Researcher: This site on a PaaI family thioesterase is mostly an exposed sheet, with greasy side chains lying beside charged ones. A binder has to cover the former without burying the latter unpaired. Our starting point is a helical minibinder of 92 residues.

Target: MLHRQVPLLDTLGIEPIEAHKGVARLRMTVDERHLRTLGMLHGGVTATLLDTALGYAVTSLAAEGFHAVTAQLNVNFTRPVSRGEVLEATGLVLHSGSQTAVASGEVRNADGKLIATATGTFLYLRLS

Starting binder: GDDAAGEANVEFILQFRRNFNARIENGSPEQARRDYEEMMREFMREFRERAGDGEEAREQAERIVEYFRSRFARMIAARERRERRAAEEAAQ

In silico complex, binder last:
Amino acid sequence: MLHRQVPLLDTLGIEPIEAHKGVARLRMTVDERHLRTLGMLHGGVTATLLDTALGYAVTSLAAEGFHAVTAQLNVNFTRPVSRGEVLEATGLVLHSGSQTAVASGEVRNADGKLIATATGTFLYLRLS
Amino acid sequence: GDDAAGEANVEFILQFRRNFNARIENGSPEQARRDYEEMMREFMREFRERAGDGEEAREQAERIVEYFRSRFARMIAARERRERRAAEEAAQ
């Protein structure tokens, strides 16, 4: 099992596909919940999808009992998205140290076109 | 220490990903497969120069190569879906 249910992911319909050895993949179909005015995907939803993909990738390398917490996320949006499009987000750990990790990610549509990119810095924190 | 070497590797990996995407996305399917194989050999050679060939560096390189392999496979699948959709629309 990739991960236990997370309320925000359920609310947005974000489906984790895999998270293993510093790589993660997630999928989401765009529907009315995700739209801004003018019927396009809200950039905040795209950012959430990327943050989740990067975070899952980082957490897949975390020591037992540690979780990844986002310290910095930079997102570049390259293409608008319409209702009905299926998006796939990927995360890749670029560096994992003792206390921090750096990851990058992309969101692409079903035609393979780039929707957005991200880089981020994460902290490994033990959660009680 | 390892953090300084890791930072240099981060920049290299990000630039390599950009080059990979541009080269694979813009070529014909047959050329893309040849380019993919060439680029993976290039990645391994260049990454080894930057990160060395210790066990941790090899494991990182293998994870990144697997990421690119999966990306390439999904790109090919996406092209096939576009081609099928276009053929179905033309047949209507």
């Amino acid at each position: 099992m990739l991960h236990r249910q997370v309320p925000l992911l359920d609310t947005l319909g974000i489906e984790p596909i895999e998270a293993h050895k510093g790589v993660a993949r997630l999928r989401m179909t765009v529907d009315e919940r995700h739209l801004r005015t003018l019927g396009m995907l809200h950039g905040g939803v795209t950012a959430t999808l990327l943050d989740t993909a990067l975070g899952y990738a980082v957490t897949s390398l975390a020591a037992e009992g540690f979780h990844a917490v986002t310290a910095q996320l930079n997102v570049n949006f390259t293409r608008p998205v319409s209702r009905g499009e299926v998006l796939e987000a990927t995360g890749l750990v670029l560096h994992s140290g003792s206390q921090t990790a750096v990851a990058s990610g992309e969101v692409r549509n079903a035609d393979g076109k780039l929707i957005a990119t991200a880089t981020g810095t994460f902290l490994y924190l033990r959660l009680s | 220490g390892d953090d300084a070497a890791g930072e240099a590797n981060v920049e290299f990996i990000l630039q390599f990903r950009r080059n990979f995407n541009a080269r694979i996305e813009n070529g014909s399917p047959e050329q893309a497969r040849r380019d993919y194989e060439e680029m993976m050999r290039e990645f391994m050679r260049e990454f080894r120069e930057r990160a060395g060939d210790g066990e941790e560096a090899r494991e990182q390189a293998e994870r990144i190569v697997e990421y690119f392999r999966s990306r390439f496979a999904r790109m090919i699948a996406a092209r096939e879906r576009r081609e099928r959709r276009a053929a179905e629309e033309a047949a209507q």

Modeller: All the structures and outcomes here come from computation, not measurement. Edited residues belong to the binder, and the residues they touch belong to the target. Each variant is built on and compared with the baseline, the best design so far.

Researcher: Leu14 rests against the target's Leu94 and Thr119, and Arg81 hydrogen-bonds to the backbone of Ala110. Is Leu14Phe with Arg81Tyr a downgrade?

Modeller: Yes, a large predicted downgrade, with no reliable placement of the binder. The rings may fit poorly, though either edit could be responsible.

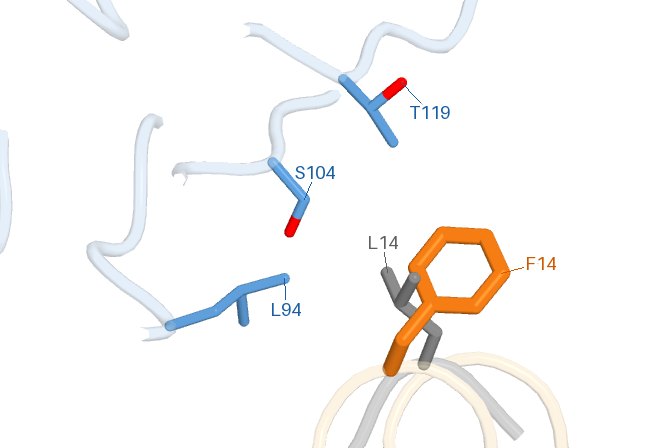
Leu14Phe, with the old side chain in gray, the new one in orange, and target Leu94, Ser104 and Thr119 in blue. Here and below, any dashes link polar atoms that lie close in one sampled model; the text counts only contacts that most of the models share.

Researcher: Tyr67 lies against Val23 and Leu92. How does Tyr67Leu, together with Leu14Glu beside Leu94 and Thr119, alter recognition of the target?

Modeller: Predicted recognition worsens sharply, and no dependable binding mode emerges. Putting a carboxylate against a leucine is probably costly, as losing the ring may be.

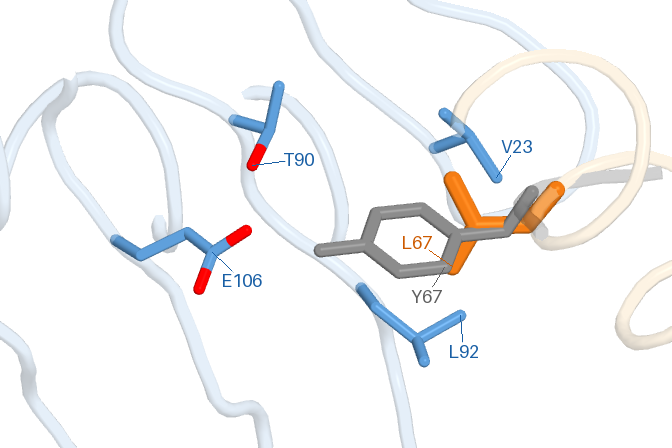
Tyr67Leu near target Val23, Thr90, Leu92 and Glu106.

Researcher: Arg17 hydrogen-bonds to Ser104 and forms a salt bridge with Glu106, while Arg63 touches Lys21. Does Arg17Tyr with Arg63Ala sacrifice binding strength?

Modeller: Yes, predicted strength drops. Tyr17 lies against Leu92, Ser104 and Glu106, and Ala63 still touches Lys21, but binder Leu14 loses Thr119. The new packing may not repay the lost polar bonds.

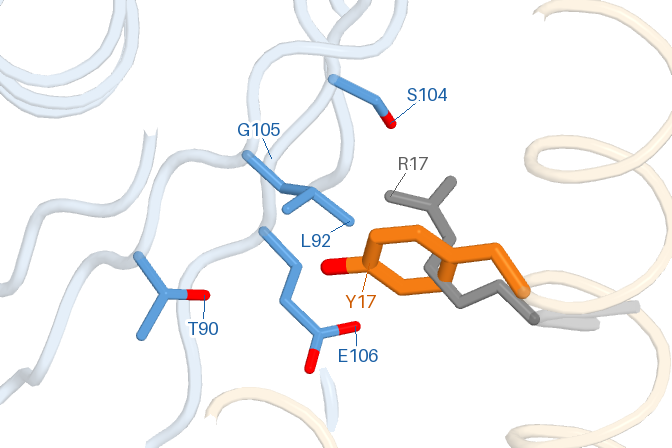
Arg17Tyr near target Leu92, Ser104 and Glu106.

Researcher: Gln60 hydrogen-bonds to the backbone of Leu94. Would Gln60Arg, paired with the same Arg17Tyr, hurt how the binder sticks?

Modeller: Yes, it's predicted to hurt badly. The complex is too uncertain for its contacts to explain why.

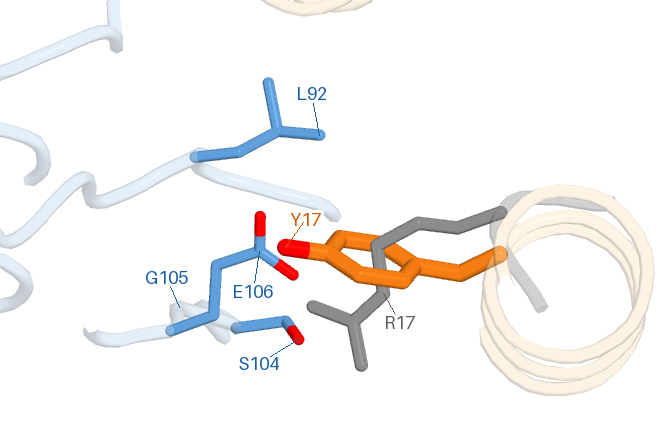
Arg17Tyr beside target Leu92, Ser104, Gly105 and Glu106.

Researcher: Ile13 touches Leu94, and Tyr67 covers Val23 and Leu92. Does Ile13Leu with Tyr67Met weaken or strengthen the association?

Modeller: It weakens the modelled association and leaves the binder's position unclear. Both replacements are hydrophobic, so shape may matter as well as greasiness.

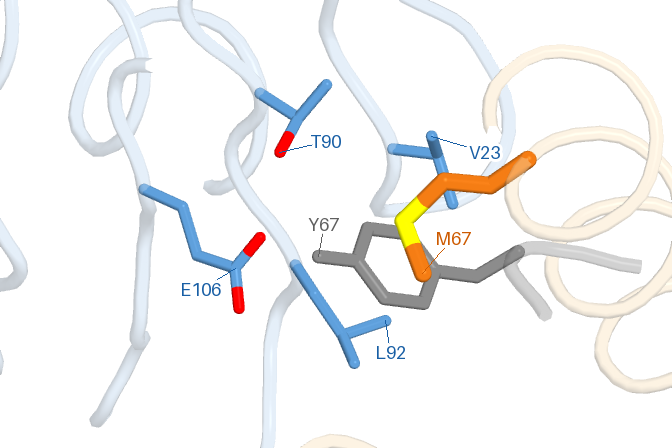
Tyr67Met near target Val23, Thr90, Leu92 and Glu106.

Researcher: Arg17Leu replaces the partner of Ser104 and Glu106, and Tyr67Leu the ring over Val23 and Leu92. Should we consider this variant a downgrade?

Modeller: Yes, a steep one in the predictions, with no trustworthy arrangement. Leucine cannot hydrogen-bond through its side chain, so the target's Glu106 may be left short of partners.

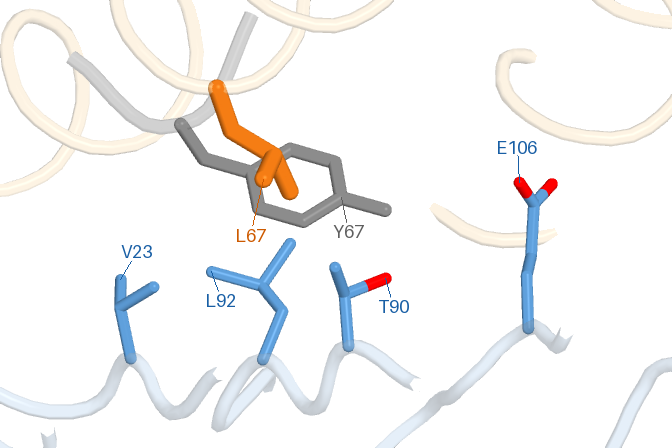
Tyr67Leu beside target Val23, Thr90, Leu92 and Glu106.

Researcher: Arg63 touches Lys21, and Arg74 forms a salt bridge with Glu88 close to the target's similarly charged Arg25. How does Arg63Leu with Arg74Trp alter recognition?

Modeller: Computed recognition becomes much worse, and the binder cannot be placed with confidence. Losing the salt bridge may outweigh any relief from repulsion. The starting design remains the baseline.

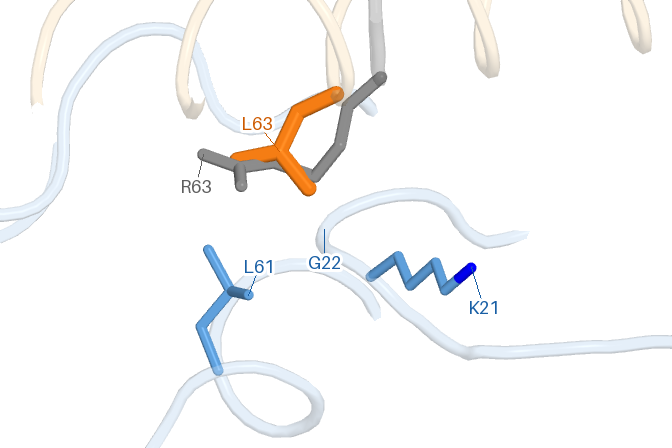
Arg63Leu near target Lys21, Gly22 and Leu61.

Researcher: Arg71 presses against Arg108, another positive charge, while Arg17 bonds to Ser104 and Glu106. Does Arg17Asn with Arg71Gln sacrifice strength?

Modeller: No, predicted strength improves, and both edits enter the baseline. Asn17 and Gln71 each hydrogen-bond to Glu106. Neutral amides plausibly satisfy that carboxylate while easing repulsion from Arg108, though neither edit can be credited alone.

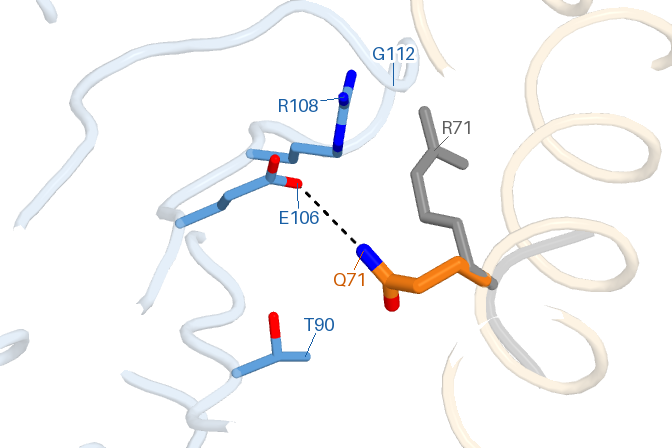
Arg71Gln near target Thr90, Glu106 and Arg108.

Researcher: Val10 sits against Leu94 and Val102. Arg82 hydrogen-bonds to the backbone of Asp111 and touches the positive Lys113. Would Val10Thr with Arg82His hurt binding?

Modeller: Yes, it's expected to hurt. Thr10 keeps Leu94 but loses Val102, and His82 only grazes Asp111. A hydroxyl probably suits the greasy patch less well, and histidine lacks arginine's reach.

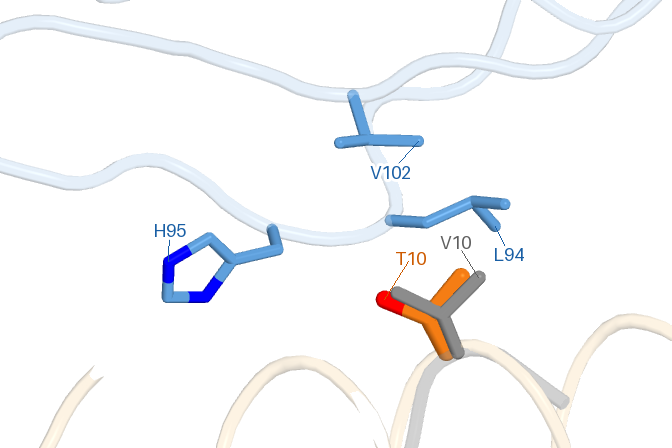
Val10Thr near target Leu94, His95 and Val102.

Researcher: Ala78 rests on Asp111. Does Ala78Val, with Val10Leu at the Leu94 and Val102 contact, weaken or strengthen the association?

Modeller: It greatly weakens the predicted association, leaving no convincing complex. Both edits add bulk, perhaps where there is little room.

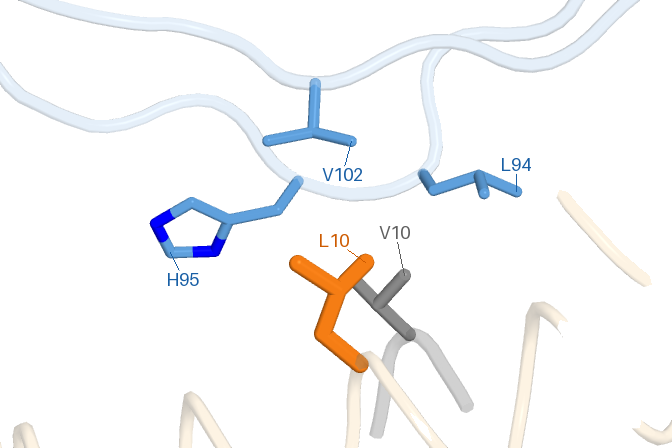
Val10Leu near target Leu94, His95 and Val102.

Researcher: Leu14Gln changes the contact with Leu94 and Thr119, and Ala78Ser the one with Asp111. Is that a downgrade from the baseline?

Modeller: Yes, a major computed downgrade. Ser78 keeps Asp111 and adds a hydrogen bond to the backbone of Ala110, but Gln14 retains only Leu94. A polar group on the hydrophobic patch may cost more than the new bond returns.

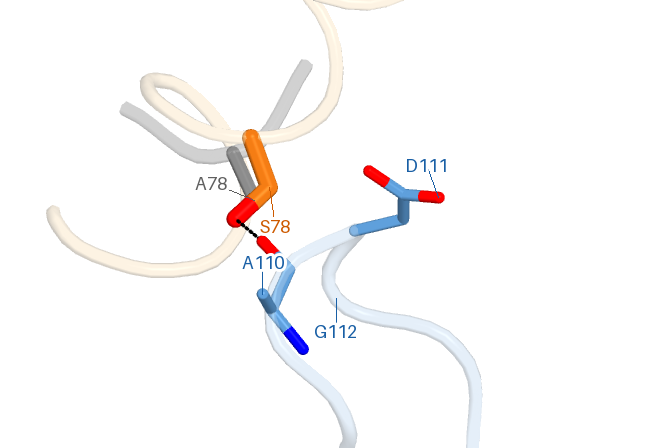
Ala78Ser near target Ala110, Asp111 and Gly112.

Researcher: Gln71 hydrogen-bonds to Glu106, and Arg82 to the backbone of Asp111. How does Gln71Arg with Arg82Asn alter recognition?

Modeller: Modelled recognition worsens. Arg71 forms a salt bridge with Glu106 but is again close to Arg108, and Asn82 touches Asp111 without the hydrogen bond. Renewed repulsion, the missing bond or both could explain it.

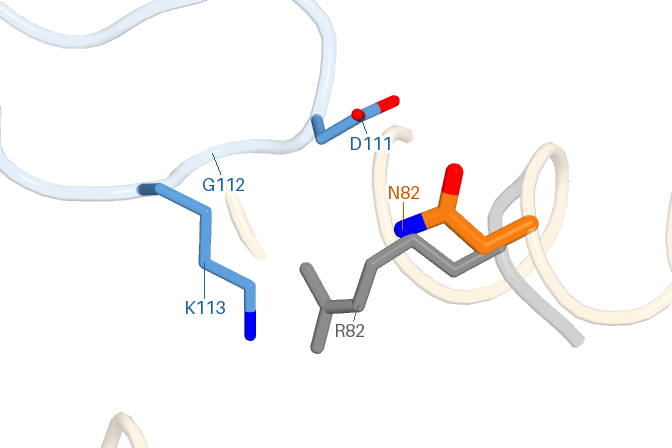
Arg82Asn near target Asp111, Gly112 and Lys113.

Researcher: Leu14 spans Leu94 and Thr119, and Arg81 bonds to the backbone of Ala110. Does Leu14Val with Arg81Asp sacrifice strength?

Modeller: Yes, a great deal of predicted strength. Val14 reaches only Thr119, and Asp81 has no lasting partner. New polar contacts appear elsewhere, but binder Asn17 and Arg82 lose their hydrogen bonds. Valine may be too short, and aspartate may be repelled by the target's Asp111.

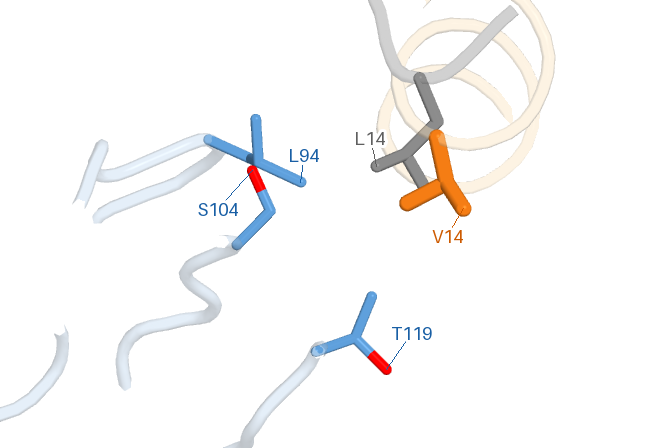
Leu14Val near target Leu94, Ser104 and Thr119.

Researcher: Asp3 only brushes His95, as Met75 does Arg108. Would Asp3Ser with Met75Tyr hurt how the binder sticks?

Modeller: Yes, it's predicted to hurt. Ser3 makes no persistent contact and Tyr75 just grazes Gly112, while binder Gln71 gains a hydrogen bond to Thr90. These contacts don't explain the decline.

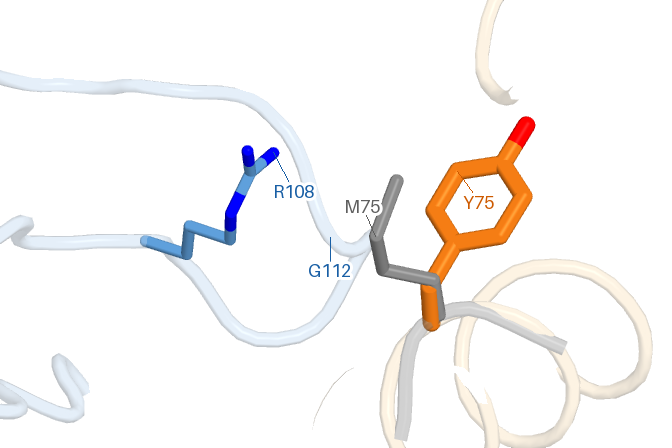
Met75Tyr near target Arg108 and Gly112.

Researcher: Gln60 bonds to the backbone of Leu94, and Ile64 scarcely reaches Leu92. Does Gln60Ala with Ile64Val weaken or strengthen the association?

Modeller: It strengthens the computed association, and both edits are kept. Ala60 has no stable contact, but Val64 settles against Leu92, and binder Arg63 gains Gly22, Val23 and Leu92, although Tyr67 loses Val23. Together, the smaller side chains may let the helix sit better on the sheet.

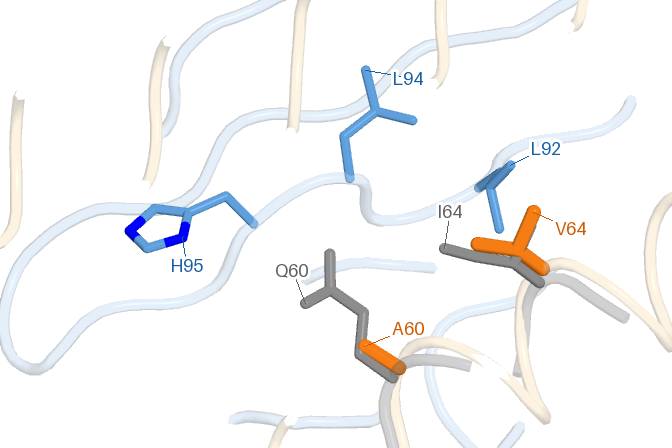
Gln60Ala and Ile64Val near target Leu92, Leu94 and His95.

Researcher: Besides those contacts, Arg63 now hydrogen-bonds to the backbone of Val93. Tyr67 bonds to Thr90 and covers Leu92. Is Arg63Tyr with Tyr67Ala a downgrade?

Modeller: Yes, a severe predicted downgrade, with no credible binding geometry. The pair probably strips both packing and hydrogen bonds from the middle of the interface.

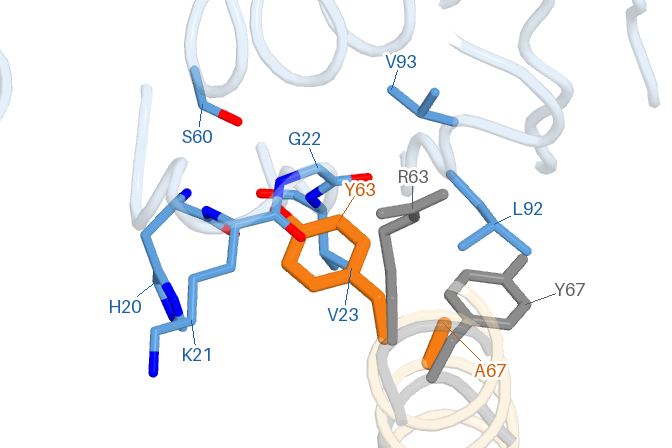
Arg63Tyr and Tyr67Ala, laid onto the earlier design's pose, near target Lys21, Gly22, Val23, Leu92 and Val93.

Researcher: Leu14Tyr replaces the side chain on Leu94 and Thr119, and Arg82Val the one on Asp111 and Lys113. How do they alter recognition?

Modeller: Recognition is expected to be far worse. Tyr14 keeps only Thr119, and Val82 touches Asp111 without bonding to its backbone. The ring may fit the patch poorly, and valine has no side-chain hydrogen-bond donor.

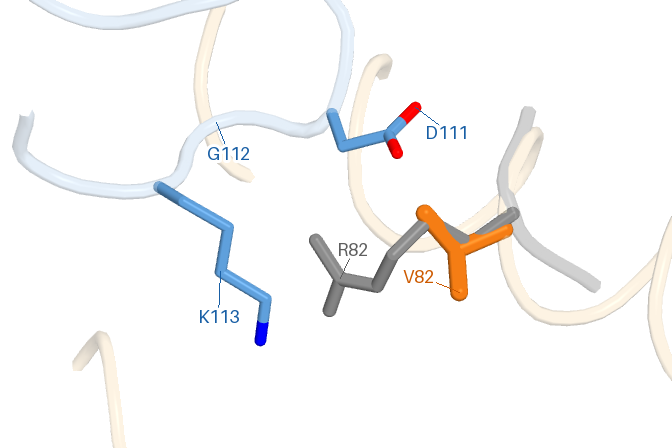
Arg82Val near target Asp111, Gly112 and Lys113.

Researcher: Glu66 has no regular partner on the target, and Ala78 rests on Asp111. Does Glu66Arg with Ala78Gly sacrifice strength?

Modeller: No, predicted strength improves, and both edits join the baseline. Arg66 lies along Lys21 and hydrogen-bonds to its backbone, while Gly78 skims Ala110, Asp111 and Gly112. Binder Gln71 gains a bond to Thr90, and Tyr67 takes over the Val23 contact from Arg63. Arginine's reach, extra room at the loop or both may help.

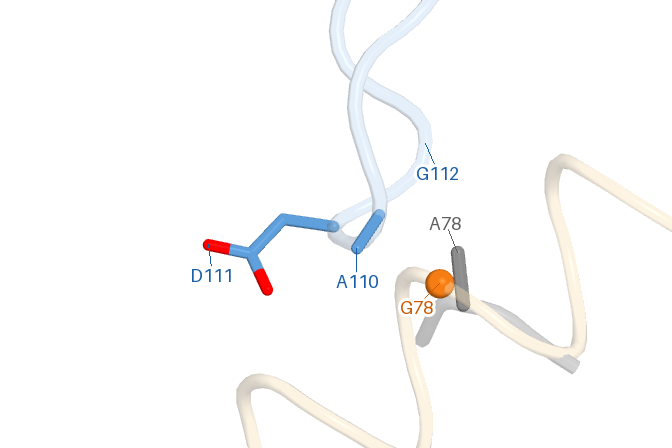
Ala78Gly near target Ala110, Asp111 and Gly112.

Researcher: Which design is best overall?

Modeller: The one carrying Arg17Asn, Gln60Ala, Ile64Val, Glu66Arg, Arg71Gln and Ala78Gly. It is predicted to be far better than the start, with a confidently modelled interface.

Final binder: GDDAAGEANVEFILQFNRNFNARIENGSPEQARRDYEEMMREFMREFRERAGDGEEAREAAERVVRYFRSQFARMIAGRERRERRAAEEAAQ

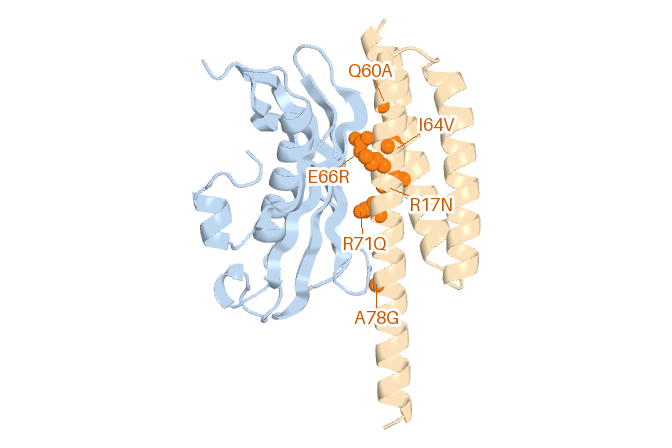
The final complex, with the target in pale blue, the binder in pale orange, and side chains that differ from the start as orange spheres.

Researcher: What does this target want from a binder?

Modeller: The edits come in pairs, so single-position preferences are inferences. On the binder's first helix, the predictions favor aliphatic Val10, Ile13 and Leu14 around the target's Leu94. On the third, they favor small residues at 60 and 64, the ring and hydroxyl of Tyr67 over Leu92 and Thr90, and arginines at 63 and 66 that reach the target's backbone.

Around the target's Glu106 and Arg108, they favor neutral amides at binder positions 17, 21 and 71. Arginine suits the other acidic spots, with Arg74 facing Glu88, and Arg81, Arg82 and Arg85 around Asp111, alongside a very small residue at 78.

They argue against replacing binder Leu14 or Tyr67, adding bulk at 10 or 78, putting a hydrophobic side chain at 17, restoring positive charge at 71, or giving up the arginines that hold the target's Asp111 loop.